User: A tyrosine on a helix marks this site on a sterol-binding protein from Nitrospirillum. What are the starting sequences?

Target: MVSVEDFIESVVGKLKTAIAAKPAPAKSLKIKIKDVGVVLANAATVEAQEGAADTVITVSRSDFENLASGKLNPQMAYLQGKIKIEGDPAAALQWLPFIQGKVS

Starting minibinder: SKKKLSEEDRERIRKIIIVTLMPYPNGEPEAKEFIKKKYGGEKGLKKAVKAAKKEAKEAADDGDEEAKELLKHLEEAEKLVN

This is the structural model for those sequences.
């Protein structure tokens, strides 16, 4: 089992890689990964930190892993209550491909 | 009268926006059935968007900043269903 800190670092790295491939959405994103930690993405900056964001996505570690690997469809995850979206909903939807690594 | 959306109202309206805006790149049949059952299909979703827009506008006119943002997204969603 990967440590909480290693997992968070992998999430930060994944988002940075995606932003390098395609410019980030203008609105900021906070990802709350239950029992793990928080990742804040604001423009080109991605850090494991708390903060204010224009949209907030809350998800379990396992559901995040399934989203990032393509095993879980984001639309179905939302309808099933596996992801919670707060704040600007259009901004959250723009960030989903970055979480999945589907930005090219 | 109450001029500010409750948290529950904002969540309900946000869900209407997300359901309307989220594309179906692979045509998931379960998502289509959810929309049919929950909103009565495309026509029912159109009615839900219009009703939510009226609610959000009333709150926005009274200075509810979160309602102003929801109204902006509801107006975009209305274009997609009409």
């Amino acid at each position: 089992m990967v440590s909480v800190e290693d997992f968070i670092e992998s999430v930060v790295g994944k988002l940075k890689t995606a932003i390098a491939a395609k410019p980030a959405p203008a609105k900021s994103l906070k990802i709350k990964i239950k029992d793990v930690g928080v990742v804040l993405a604001n423009a080109a900056t991605v850090e494991a930190q708390e903060g204010a964001a224009d949209t907030v996505i809350t998800v379990s570690r396992s559901d995040f892993e399934n989203l990032a690997s393509g095993k879980l469809n984001p639309q179905m995850a939302y309808l099933q209550g596996k992801i919670k979206i707060e704040g600007d909903p259009a901004a959250a939807l723009q960030w989903l491909p970055f979480i999945q690594g589907k930005v090219s | 009268s109450k001029k500010k959306l409750s948290e529950e109202d904002r969540e309900r309206i946000r869900k209407i926006i997300i359901v309307t805006l989220m594309p179906y790149p692979n045509g998931e049949p379960e998502a289509k059935e959810f929309i049919k059952k929950k909103y009565g299909g495309e026509k029912g979703l159109k009615k839900a968007v219009k009703a939510a827009k009226k609610e959000a506008k009333e709150a926005a006119d009274d200075g509810d900043e979160e309602a102003k943002e929801l109204l902006k997204h509801l107006e975009e969603a209305e274009k997609l269903v009409n």

Reply: That tyrosine is the target's Tyr78, and the binder's first helix lies against it and Pro89. All structures and binding outcomes here are computed, not measured.

User: Each trial mutates the binder's working design, its best version so far. What does alanine 31 to asparagine do?

Reply: Predicted binding is reduced. Ala31, in the second helix, rests against the target's Gln75, and the variant cannot be placed reliably. A larger, polar side chain may fit poorly there.

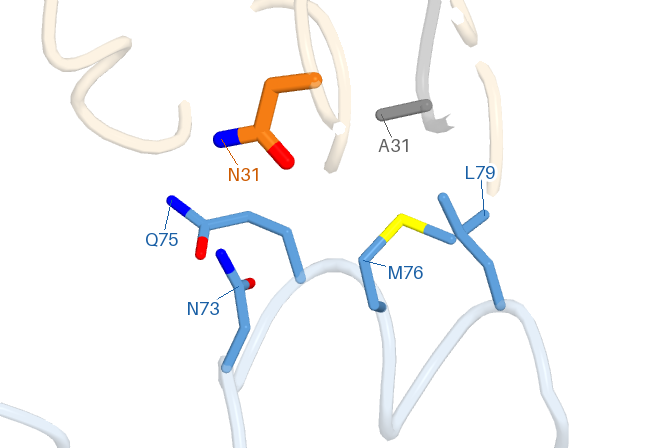
Alanine 31 to asparagine near the target's Gln75 and Met76, with the old side chain gray, the new orange and target residues blue. Each close-up shows one of several predicted models, with close polar atoms joined by dashes; the text follows the consensus of the predictions, so the two can differ.

User: What about glutamate 11 to aspartate, lysine 15 to histidine, proline 23 to alanine and histidine 73 to asparagine together?

Reply: Predicted affinity rises sharply, and this becomes the working design. In the first helix, Asp11 sheds an unfavorable approach to the target's Glu86, His15 stays against Tyr78, and position 23 still has no lasting contact. In the fourth, Asn73 keeps the contact with the target's Pro89 but loses the hydrogen bond to Asp88. Binder Leu21 also gains the target's Leu93. Less repulsion and extra hydrophobic contact may help, but no single mutation can be credited.

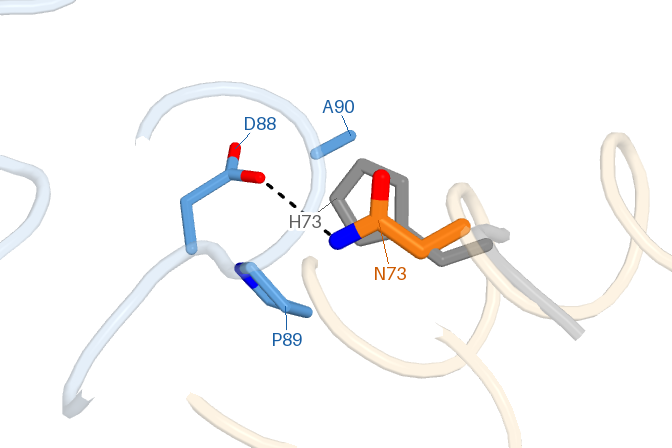
Histidine 73 to asparagine beside the target's Asp88, Pro89 and Ala90.

User: And arginine 14 to proline?

Reply: This is expected to be a much weaker binder. Arg14 lies along the target's Glu86 and Pro89, whereas proline only grazes Pro89. Proline also lacks a backbone amide hydrogen, so it probably disturbs the first helix.

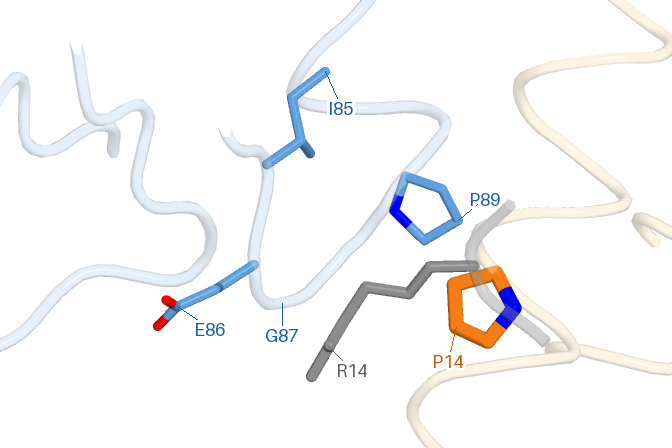
Arginine 14 to proline near the target's Glu86, Gly87 and Pro89.

User: How does isoleucine 18 to alanine fare?

Reply: It is predicted to destabilize the complex greatly. Ile18 nestles among the target's Tyr78, Ile85, Pro89 and Leu93, while alanine reaches only Tyr78. That likely leaves a hydrophobic hollow unfilled.

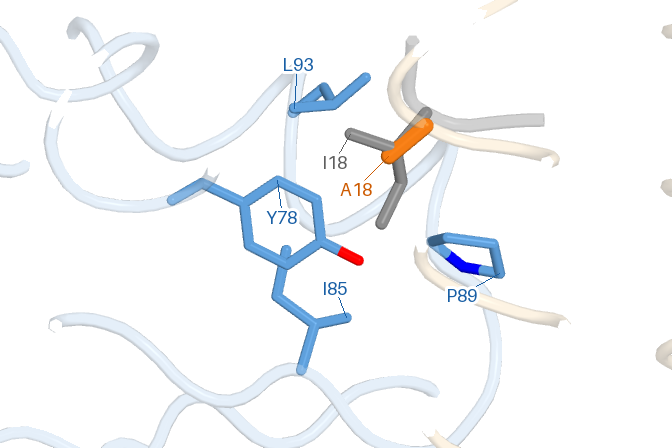
Isoleucine 18 to alanine among the target's Tyr78, Ile85, Pro89 and Leu93.

User: What follows from histidine 15 to glutamate?

Reply: Predicted binding is improved, and Glu15 joins the working design. Histidine leans on the target's Tyr78, while glutamate hardly reaches it, so contacts don't explain the gain. Negative charge may suit the surroundings, which include the target's Lys84.

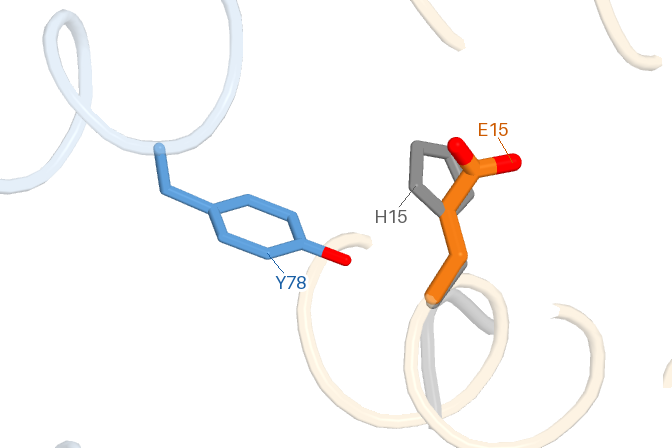
Histidine 15 to glutamate beside the target's Tyr78.

User: And phenylalanine 34 to methionine?

Reply: Predicted affinity falls. From the second helix, both side chains meet the target's Leu79. A broad, rigid ring may cover that leucine better than a flexible chain does.

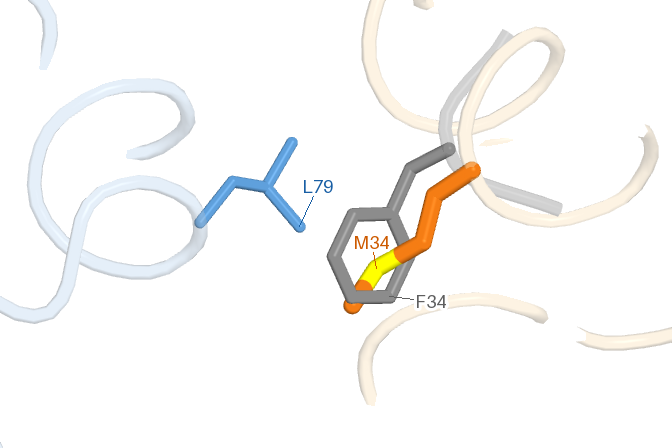
Phenylalanine 34 to methionine against the target's Leu79.

User: Suppose we combine glutamate 15 to valine, methionine 22 to tryptophan, phenylalanine 34 to leucine and glutamate 69 to arginine?

Reply: Predicted affinity is far lower. Val15 skims the target's Tyr78, and Leu34 still meets Leu79. Trp22, in the first helix, gives up Leu79 but reaches Pro74, Leu93 and Leu96, adding a backbone hydrogen bond to Gln75. However, the working design's salt bridges vanish, both binder Glu69 to target Lys27 and binder Asp11 to target Lys84. Their loss may outweigh the broader contact.

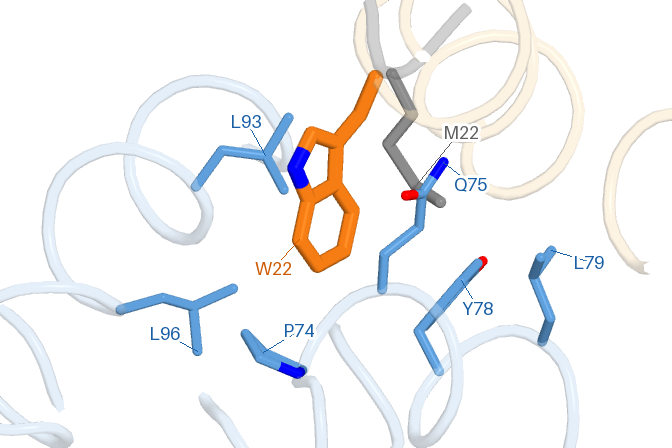
Methionine 22 to tryptophan near the target's Pro74, Gln75, Leu93 and Leu96.

User: What of arginine 14 to asparagine, isoleucine 18 to lysine, leucine 21 to alanine and glutamate 69 to isoleucine?

Reply: Predicted binding drops steeply, with no dependable placement of the binder. Arg14's hydrogen bond to the target's Gly87 backbone, Leu21's contact with Ala90 and Leu93, and Glu69's salt bridge all rely on replaced side chains. Lys18 would also bring charge into the hydrophobic hollow. Any of these could contribute.

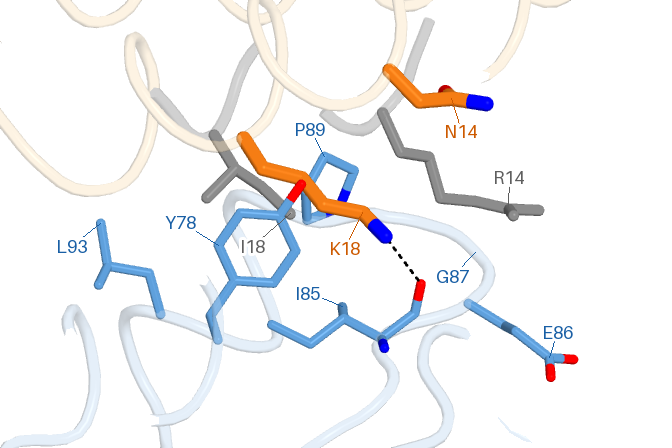
Isoleucine 18 to lysine and arginine 14 to asparagine near the target's Tyr78, Ile85, Glu86 and Pro89.

User: What happens with glutamate 15 to lysine?

Reply: A much weaker binder is expected. Lysine settles against the target's Tyr78 and Leu79, and the binder shifts. Its Asp11 trades the Lys84 salt bridge for a hydrogen bond to Tyr78, Arg14 leaves Glu86, and Ile17 leaves Pro89. The reversed charge may favor this displaced arrangement.

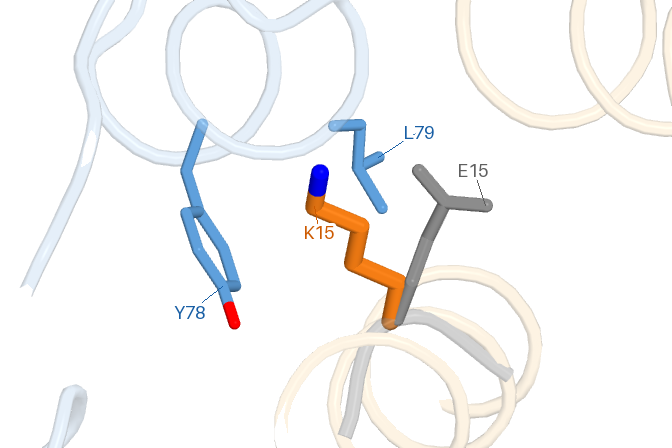
Glutamate 15 to lysine by the target's Tyr78 and Leu79, with the old binder laid onto the new pose.

User: How about glutamate 28 to arginine, glutamate 30 to aspartate, glutamate 66 to arginine and glutamate 69 to aspartate?

Reply: Together they are predicted to destabilize the complex severely, and its geometry becomes uncertain. In the working design, loop residue Glu28 touches the target's Gln75, Glu30 touches Met76, Glu66 brushes Gly87 and Glu69 pairs with Lys27. The aspartates may fall short, or the arginines may upset the charge balance.

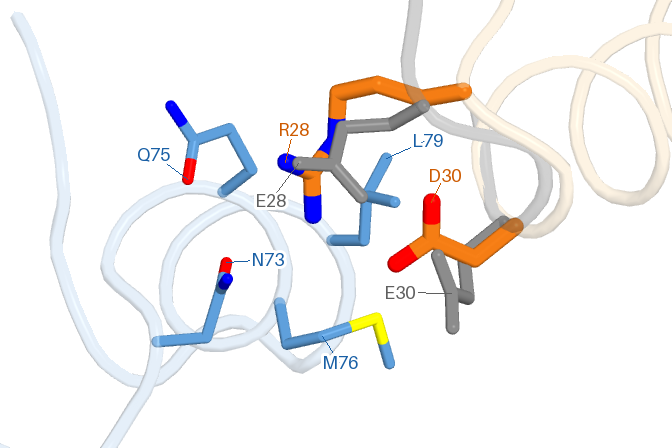
Glutamate 28 to arginine and glutamate 30 to aspartate near the target's Gln75 and Met76, with the variant laid onto the earlier pose.

User: And aspartate 11 to asparagine, methionine 22 to leucine, glutamate 30 to tyrosine and glutamate 69 to phenylalanine?

Reply: Predicted affinity falls a long way. Leu22 exchanges the target's Leu79 for Leu93, and Tyr30 adds Leu79 to its Met76 contact. Neutral Asn11 and Phe69 cannot form salt bridges, and only graze Lys84 and Asp88 respectively. Again the lost charge pairs are plausible causes, though neither is isolated.

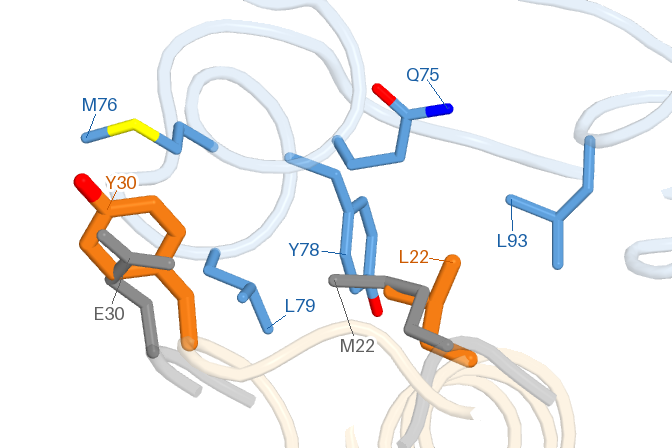
Methionine 22 to leucine and glutamate 30 to tyrosine near the target's Gln75, Met76, Leu79 and Leu93.

User: What does glutamate 15 to threonine do?

Reply: Predicted binding is reduced. Threonine forms a hydrogen bond to the target's Tyr78, which glutamate scarcely touches. That apparently cannot make up for the lost charge, or for threonine's poorer fit in a helix.

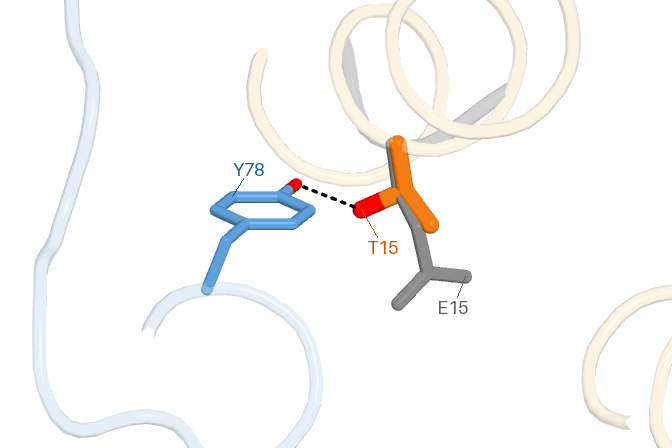
Glutamate 15 to threonine beside the target's Tyr78.

User: And asparagine 73 to tyrosine?

Reply: Predicted affinity is much lower. In the current working design, binder Asn73 hydrogen bonds to the target's Asp88. Tyrosine does too, while also pressing against Asp88, Pro89 and Ala90. No lost contact explains the result, though the ring may crowd this edge.

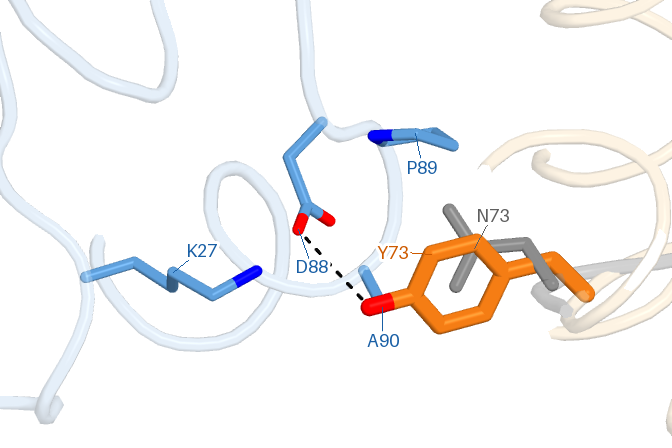
Asparagine 73 to tyrosine by the target's Asp88, Pro89 and Ala90.

User: What about phenylalanine 34 to leucine alone?

Reply: It is expected to be a far weaker binder. The shorter leucine makes only glancing contact with the target's Leu79. As with methionine, the ring's coverage seems to be missed, and this may have contributed in the earlier combination containing Leu34.

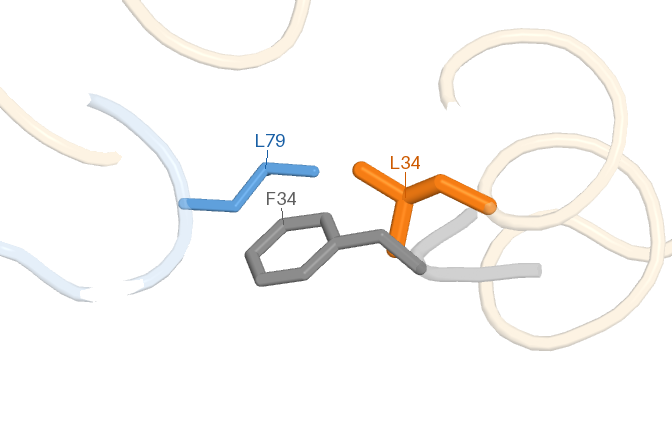
Phenylalanine 34 to leucine beside the target's Leu79.

User: How do aspartate 11 to glutamate, glutamate 15 to tryptophan, leucine 21 to isoleucine and leucine 70 to valine fare?

Reply: Predicted binding is greatly reduced, and the binder's position is unclear. Trp15 replaces charge with bulk near the target's Tyr78. The subtler mutations alter side chains that meet its Lys84, Leu93 and Pro89, respectively, so the cause cannot be singled out.

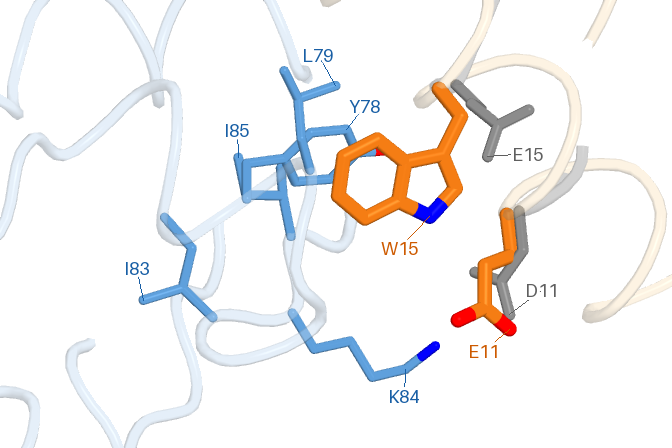
Glutamate 15 to tryptophan and aspartate 11 to glutamate near the target's Tyr78 and Lys84, with the variant laid onto the earlier pose.

User: And glutamate 15 to aspartate, leucine 21 to glycine, glutamate 28 to aspartate and glutamate 69 to arginine?

Reply: Predicted affinity drops heavily, with no trustworthy arrangement of the complex. The aspartates keep their charge but have less reach toward the target's Tyr78 and Gln75. Gly21 removes the side chain covering Ala90 and Leu93 and may loosen the helix, while Arg69 could repel Lys27. These effects cannot be separated.

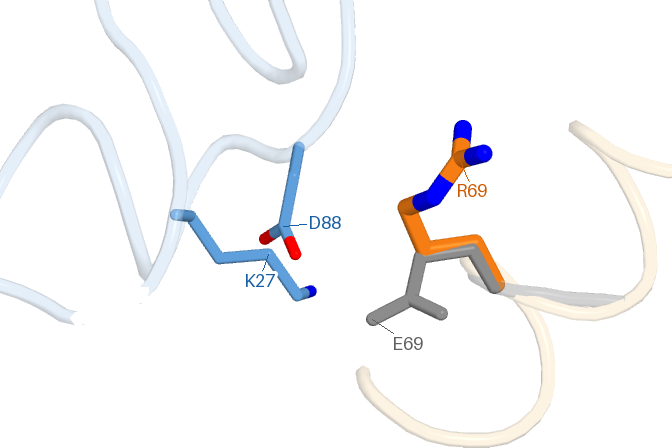
Glutamate 69 to arginine near the target's Lys27 and Asp88, with the variant laid onto the earlier pose.

User: Which design is best overall?

Reply: The one carrying Asp11, Glu15, Ala23 and Asn73. It has a confidently modelled interface and is expected to be a much stronger binder than the start.

Final design: SKKKLSEEDRDRIREIIIVTLMAYPNGEPEAKEFIKKKYGGEKGLKKAVKAAKKEAKEAADDGDEEAKELLKNLEEAEKLVN

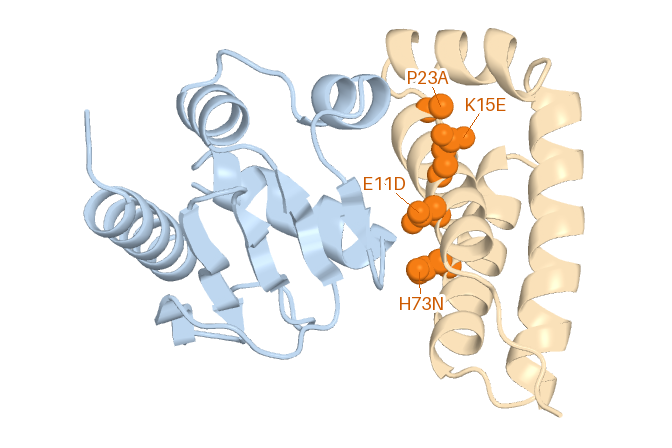
The final complex, with the target pale blue, the binder pale orange and side chains differing from the start as orange spheres.

User: What does this target want from a binder?

Reply: The predictions favor a hydrophobic center, with binder Ile18 filling the hollow between the target's Tyr78, Ile85, Pro89 and Leu93, and Phe34's ring covering Leu79. Binder Ile17, Leu21, Met22 and Leu70 extend that surface, though none is tested alone.

Around it, they favor binder Arg14 along the target's Glu86 and Gly87, glutamate at 15, small alanine at 31 and compact, polar asparagine at 73. Acidic Asp11 and Glu69 pair with the target's Lys84 and Lys27, although the evidence for them comes from combined mutations.

They argue against proline at binder position 14, lysine at 15, shrinking 18, losing the ring at 34 and tyrosine at 73. Added contact alone is no guarantee of higher predicted affinity.